# Changing an antibody Fv against a TIGR04076 family protein

The target is a TIGR04076 family protein, possibly a single domain of it. The site is a largely nonpolar helix and its neighbouring loops.

Target sequence: MKKVKITVMRKACYEDLISKYENPIEHACDVEEGKVYIANGWNRPENFCESAWSTISPFVLALSCGGEDIYDGWMKNKKSAMISCNDGFRPVSFLIEAIDK

Starting antibody Fv: VH: QVQLQESGPGLVKPSQTLSLTCSFSGFSFTDSAVIIGWIRQPSGKGLEWLAHIWAVDIILYNPSLKSRLTISKDTSKNQVSLKITSVTAADTAVYFCARWNMEEIAAGSWGQGTLVTVSS VL: DIQMTQSTSSLSASVGDRVTITCRASQSIDGYLNWYQQKPGKAVKLLIYWASTLYSGVPSRFSGSGSGTDYTLTISSLQQEDFATYFCQQVDSYPYTFGQGTKLEIK

Predicted starting complex, target first:
């Protein structure tokens, strides 16, 4: 199986939705943009968010097994995917890339 | 109790499109860890993997057949379908659907198979 | 594509025998190998996944071993219900490929 690199690309914040629908919270996700995780098959990387993992792990496995061209022409790099976590107010976007080794 | 059952036309003429349906029960195809796949077996021969589809619509095809294959799902009916275009005698086989789990990376449950014969 | 070779297409044995079925991959598959049992008119059954992990409900007389390119399925004491065709499958990389099968027949 190939290793898969997961890069935190962007943290969004939908301030209009937050102000209208969310109660005050003490802290949001503190993951840093640019942080890199390495996955191998089904194995969640250490300290990787479990909720985000449930969303991205099908793509990680498919790419680990040499899958390409997910959603038929979606990604410029056919050995990659772009998937967010399931947070509707502050989604985090992950670039998921198969790498050799 | 997990069950899968294939249905198909039995007999298809060359150059036509072969359509297969996998009907299943005992699990939800909304679980992101579940994969449905199609495998075929020509008479007296080995097994050939054809396609996988995930609940999140990741679709992977066997490259040797990709130009002729279309896999799709209807989650509301608990069904997955496979179409093979421009069939020839080489497409005569027993066709199986199977449920795969990401943790095992294995086909833990199979249908009984359906024979499709391509003949004039 | 990774080719899977089962060098023996047919094997004869008696009830009580220890039986070994072999499977070779054309490149290392790092233990991502499954074993299946097929009987006429019955659904295919998963026996072993990850080369050596016994699937739930499979009798303990079945075992798997191997690494790299060479893998084996062993039946420690053959039973009458074990006469079937056995297939290996690699799941290291797409396309997933099967061995051509080994038919186990009663002697």
């Amino acid at each position: 199986m190939k290793k898969v690199k997961i890069t935190v690309m962007r943290k969004a914040c939908y301030e209009d939705l937050i102000s209208k629908y969310e109660n005050p919270i003490e802290h949001a996700c503190d993951v840093e943009e640019g942080k890199v995780y390495i996955a191998n098959g089904w194995n969640r990387p250490e300290n990787f968010c479990e909720s985000a993992w449930s969303t991205i792990s099908p793509f990680v496995l498919a790419l680990s097994c040499g899958g390409e061209d997910i959603y038929d022409g979606w990604m410029k790099n056919k050995k990659s995917a772009m998937i967010s976590c399931n947070d509707g107010f502050r989604p985090v976007s992950f670039l998921i890339e198969a790498i050799d080794k | 109790q997990v069950q899968l059952q294939e249905s198909g036309p039995g007999l298809v003429k060359p150059s036509q499109t072969l359509s297969l349906t996998c009907s299943f029960s005992g699990f939800s195809f909304t679980d992101s860890a579940v994969i449905i796949g199609w495998i075929r077996q020509p008479s007296g021969k080995g097994l050939e993997w054809l396609a996988h589809i995930w609940a999140v619509d990741i679709i992977l095809y066997n490259p040797s057949l990709k130009s002729r294959l279309t896999i799709s799902k209807d989650t509301s009916k608990n069904q997955v379908s496979l179409k093979i275009t421009s069939v020839t005698a080489a497409d005569t086989a027993v066709y199986f659907c199977a449920r795969w789990n990401m943790e095992e990376i294995a086909a833990g449950s199979w249908g009984q198979g359906t024979l499709v014969t391509v003949s004039s | 594509d990774i080719q899977m070779t089962q060098s023996t297409s047919s094997l004869s044995a008696s009830v009580g025998d220890r039986v070994t079925i072999t499977c070779r991959a054309s490149q290392s598959i790092d233990g991502y190998l499954n074993w299946y049992q097929q009987k006429p008119g019955k659904a295919v059954k998963l026996l072993i996944y990850w080369a050596s992990t016994l699937y739930s409900g499979v009798p303990s007389r079945f075992s798997g071993s191997g690494s790299g390119t060479d893998y084996t399925l062993t039946i420690s004491s053959l039973q009458q219900e074990d006469f079937a065709t056995y297939f290996c499958q690699q799941v290291d990389s797409y396309p997933y490929t099967f061995g051509q099968g080994t038919k186990l027949e009663i002697k």

All structures and binding effects here are model predictions, and experiments might show something different. Numbering is sequential along each chain; binder residues are marked VH or VL, and unmarked residues belong to the target.

## VH I to V at position 58

What does shortening this CDR-H2 side chain do?

The change is predicted to weaken binding. Isoleucine rests against P58, F59, A62 and I70, whereas valine keeps only F59, probably underfilling this hydrophobic patch. VH W54 also loses A62, although VH S32 gains a hydrogen bond to the S54 backbone.

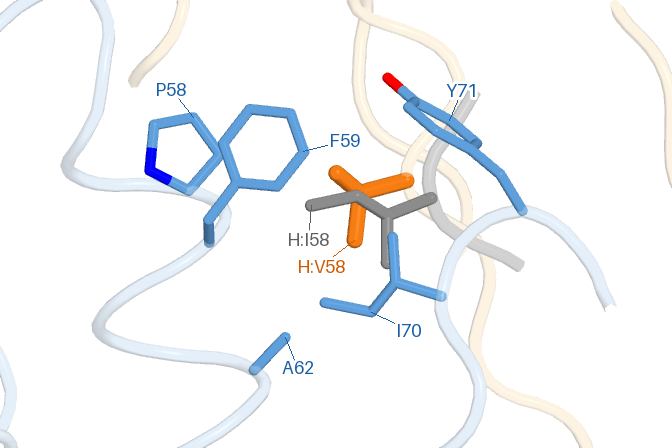
VH I to V at position 58, with the old side chain gray, the new one orange, and target P58, F59, A62 and I70 blue. In every panel, a dashed line is a polar contact in that particular model; the discussion ignores those that don't recur across predictions.

## VH I to F at position 35 and I to V at 58; VL V to T at 91

How does that valine fare alongside CDR-H1 and CDR-L3 changes?

This design is less likely to bind, by the model. VH F35 gains contact with L61, and VL 91 stays peripheral. However, VH V58 again keeps only F59, and VH L60 loses G67. The starting design remains the current lead.

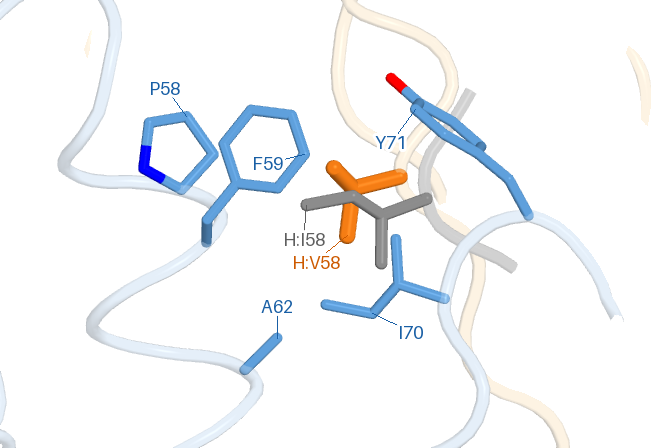
VH I to V at position 58, beside P58, F59, A62 and I70.

## VL Y to S at position 96

What follows from removing this CDR-L3 ring?

Predicted binding is about the same, so the change is not kept. Serine gives up tyrosine's contact with C65, and VH I105 loses M1, suggesting neither contact is essential.

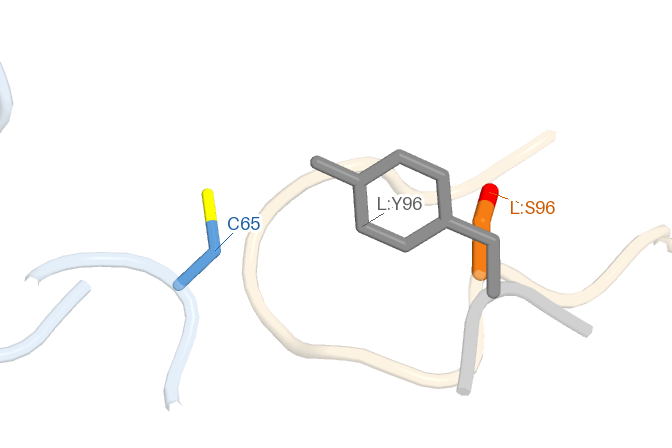
VL Y to S at position 96, near C65.

## VH D to F at position 57 and I to V at 105; VL S to G at 93

What if CDR-H2 gains a ring while CDR-H3 and CDR-L3 lose bulk?

Together, the changes are predicted to weaken binding and are dropped. VH 105 keeps L61 but loses M1, and VH I58 loses I70. VH 57 and VL 93 still only graze Y71 and C65, respectively. No single change can be blamed.

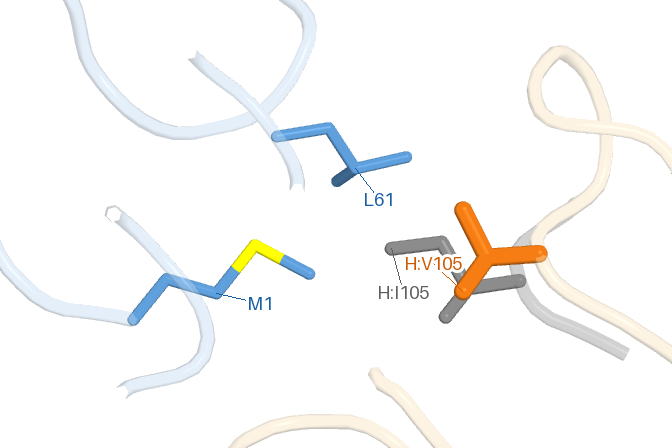
VH I to V at position 105, with M1 and L61.

## VH S to P at position 32, D to G at 57 and G to L at 108

How does a change in each VH CDR play out?

By the model, this design is more likely to bind, and it becomes the current lead. The contacts do not explain why: VH 32 goes from brushing S54 and P58 to brushing only P58, VH 57 still skims Y71, and VH 108 makes no lasting contact. Proline restricts the backbone and glycine frees it, so loop shape may contribute.

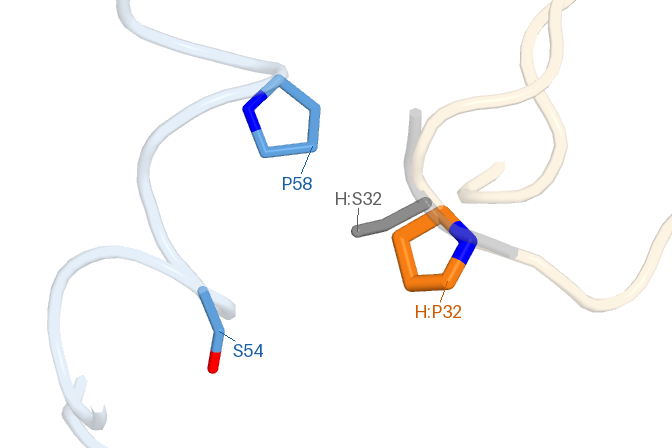
VH S to P at position 32, near S54 and P58.

## VH L to I at position 60

Does moving a side-chain branch in CDR-H2 matter?

The change is predicted to strengthen binding and is carried forward. Both isomers lie against G67, so the contacts leave the gain unexplained. Branching nearer the backbone may suit the local structure.

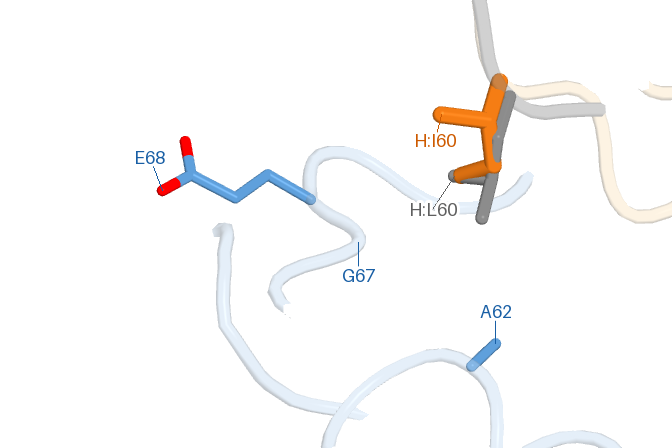
VH L to I at position 60, beside A62, G67 and E68.

## VL D to G at position 92

What happens without this acidic CDR-L3 side chain?

Binding is predicted to weaken, so aspartate stays. It hydrogen-bonds to the backbone of M1, and glycine still does so through its own backbone. The cost may instead come from lost charge or added flexibility.

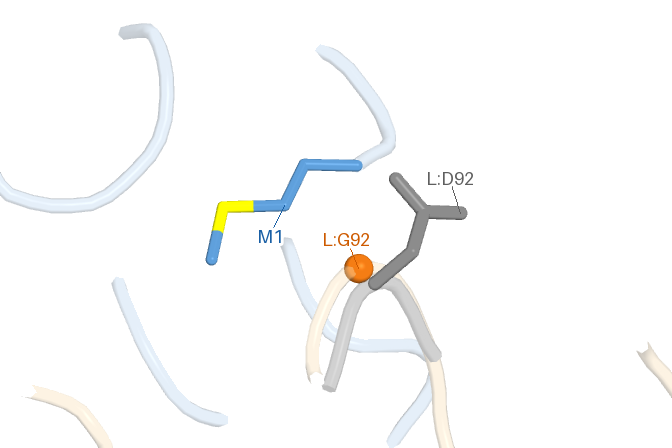
VL D to G at position 92, next to M1.

## VH W to F at position 54; VL Y to H at 55 and S to D at 93

What comes of smaller rings in CDR-H2 and CDR-L2, plus an acid in CDR-L3?

Predicted binding holds level, and the current lead stands. VH F54 preserves tryptophan's contacts with P58, L61 and A62, while VL 55 stays out of contact. VL D93 brushes K2 and G66 as well as C65, and VH I105 regains L61, a contact missing from the current lead.

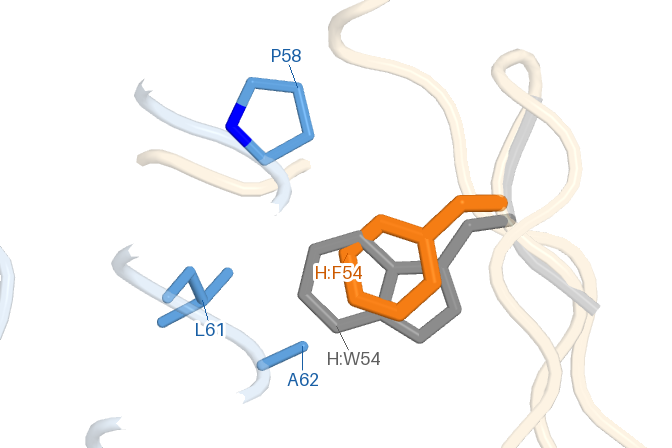
VH W to F at position 54, with P58, L61 and A62.

## VL Y to F at position 96

What does removing just the hydroxyl from this CDR-L3 ring do?

It makes the design more likely to bind, by the model, and phenylalanine joins the current lead. The ring still meets C65, and VH I105 regains L61, though that contact came without benefit in the previous trial. Since tyrosine and serine fare alike, a wholly nonpolar side chain of this size may suit the spot.

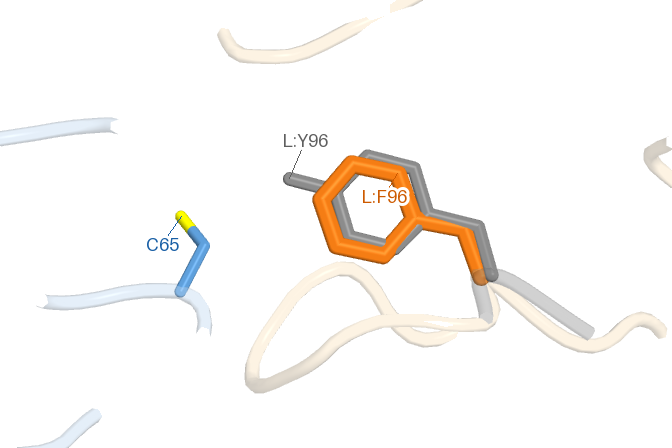
VL Y to F at position 96, beside C65.

## VH I to H at position 105

How does a polar ring fare here in CDR-H3?

Predicted binding is essentially unchanged, and isoleucine stays. Histidine keeps L61 and adds M1, so reaching more of the target need not bring a gain.

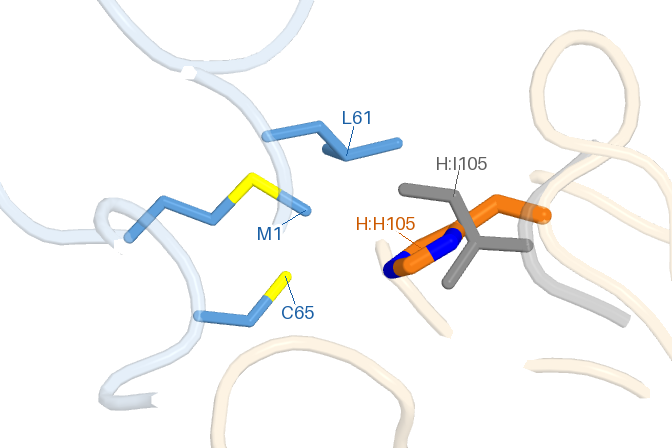
VH I to H at position 105, with M1, L61 and C65.

## VL Y to T at position 94

What if a small, branched residue takes this CDR-L3 position?

The change is predicted to weaken binding. The backbone hydrogen bond with C65 survives, but the ring's packing against that residue disappears, a plausible cause. Elsewhere, VH I60 gains A62 and VH V56 loses P58.

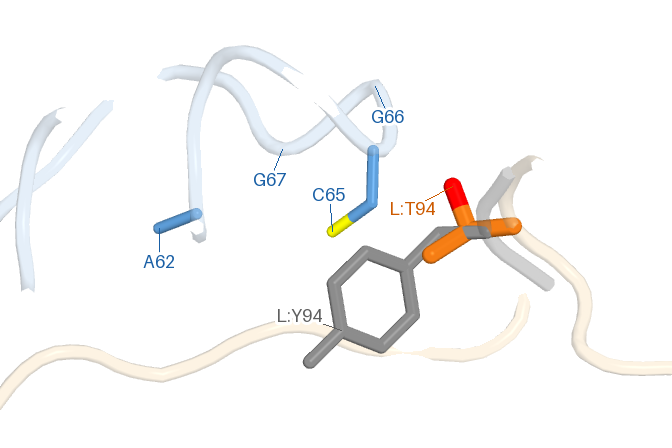
VL Y to T at position 94, near C65, G66 and G67.

## VL Y to W at position 94

What if a larger ring takes the same position?

The model rates this variant less likely to bind, so tyrosine stays. Tryptophan keeps the hydrogen bond and packing with C65 and extends to G66 and G67, while VH I60 loses G67. The larger ring may crowd out its VH neighbour.

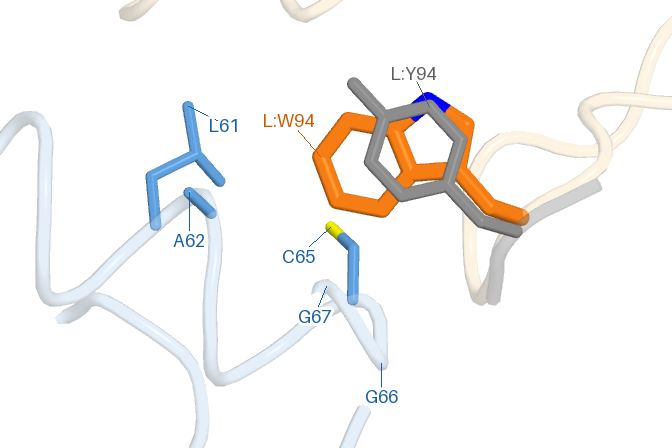
VL Y to W at position 94, near C65, G66 and G67.

## VL F to W at position 96

How does enlarging this CDR-L3 phenylalanine turn out?

Weaker binding is predicted, and the change is dropped. Tryptophan only grazes C65, where phenylalanine sits closely, and VL D30 loses its salt bridge with K101. The bulkier ring probably fits less well.

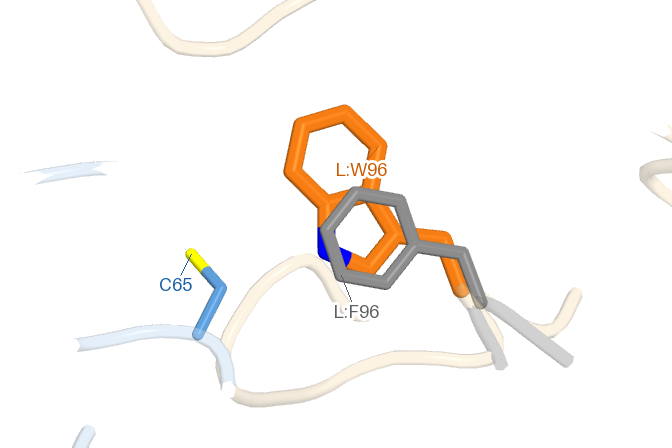
VL F to W at position 96, beside C65.

## VH I to E at position 58

What does a charge do at this CDR-H2 position?

The design is less likely to bind, by the model, so isoleucine stays. Glutamate keeps F59 and I70, trades A62 for P58, and hydrogen-bonds to the F59 backbone. VH I60 gains A62 and VH K66 forms a salt bridge with D69, but VH W54 loses L61 and VH V56 loses its backbone hydrogen bond to Y71. Burying a charge in a hydrophobic patch may cost more than the new bonds repay.

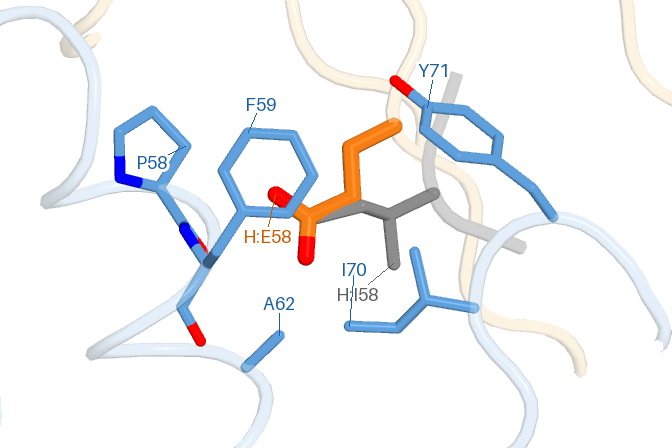
VH I to E at position 58, among P58, F59, A62, I70 and Y71.

## VH W to L at position 54 and M to F at 102; VL D to S at 92

What happens when CDR-H2, CDR-H3 and CDR-L3 change together?

The combination is predicted to weaken binding greatly and is dropped. VH 54 keeps P58 but loses L61 and A62, while VH 102 keeps W42, P58 and L61 but loses S57. VL 92 still bonds to the M1 backbone, and VL D30 loses its salt bridge with K101. Thinner coverage of the helix may be responsible, but no change is isolated.

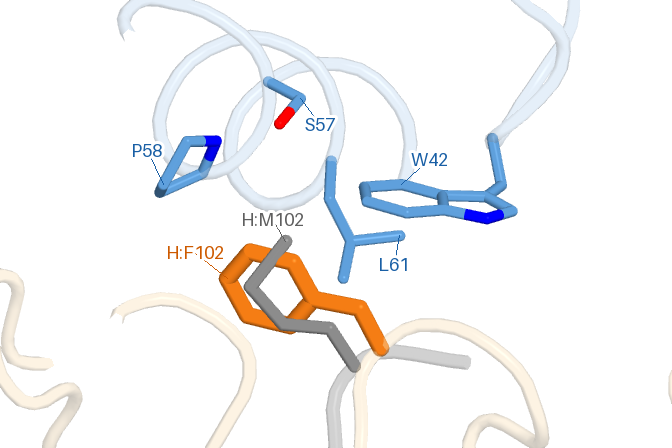
VH M to F at position 102, with W42, S57, P58 and L61.

## VL T to N at position 53

Does exchanging polar residues in CDR-L2 matter?

Predicted binding is much the same, and the current lead stands. Neither residue makes lasting contact with the target.

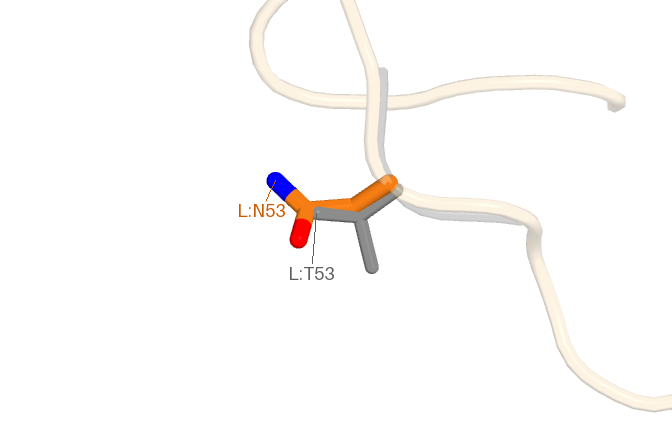
VL T to N at position 53, with no target residue close enough to draw.

## VH W to F at position 54

How does this CDR-H2 change fare alone?

The design is about as likely to bind, by the model, and tryptophan stays. Phenylalanine loses L61 but holds P58 and A62, suggesting a smaller aromatic ring suffices.

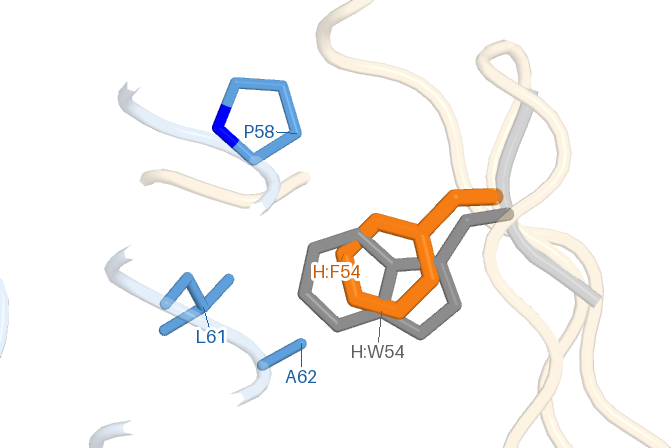
VH W to F at position 54, beside P58, L61 and A62.

## VL V to P at position 91

What does proline do here in CDR-L3?

It leaves predicted binding about level and is not kept. Like valine, it only brushes M1 and C65.

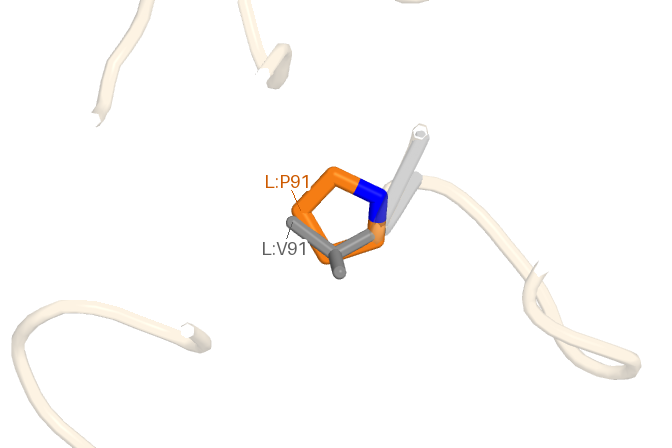
VL V to P at position 91, with no target residue close enough to draw.

## The best design and what the target wants

The best design carries VH S to P at position 32, D to G at 57, L to I at 60 and G to L at 108, plus VL Y to F at 96. By the model, it is far more likely to bind than the start, and its interface is confidently predicted.

Final sequence: VH: QVQLQESGPGLVKPSQTLSLTCSFSGFSFTDPAVIIGWIRQPSGKGLEWLAHIWAVGIIIYNPSLKSRLTISKDTSKNQVSLKITSVTAADTAVYFCARWNMEEIAALSWGQGTLVTVSS VL: DIQMTQSTSSLSASVGDRVTITCRASQSIDGYLNWYQQKPGKAVKLLIYWASTLYSGVPSRFSGSGSGTDYTLTISSLQQEDFATYFCQQVDSYPFTFGQGTKLEIK

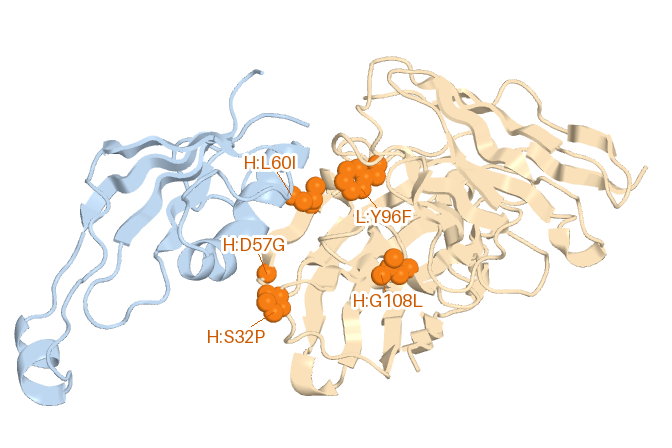
The final complex, with the target pale blue, the binder pale orange and side chains that differ from the start as orange spheres.

The predictions favor hydrophobic coverage of the helix: tryptophan or phenylalanine at VH 54, and isoleucine at VH 58 against F59, A62 and nearby I70. VH V56, M102 and I105 complete that surface, with histidine tolerated at VH 105. Around C65 and G67, they favor isoleucine at VH 60, tyrosine at VL 94 and phenylalanine at VL 96. At the target's ends, acidic VL D92 and VL D30 meet M1 and K101, respectively. VH P32, G57 and L108 are supported only as a set.

The predictions argue against valine or glutamate at VH 58, glycine at VL 92, threonine at VL 94, tryptophan at VL 94 or 96, and especially the combination of VH L54, VH F102 and VL S92.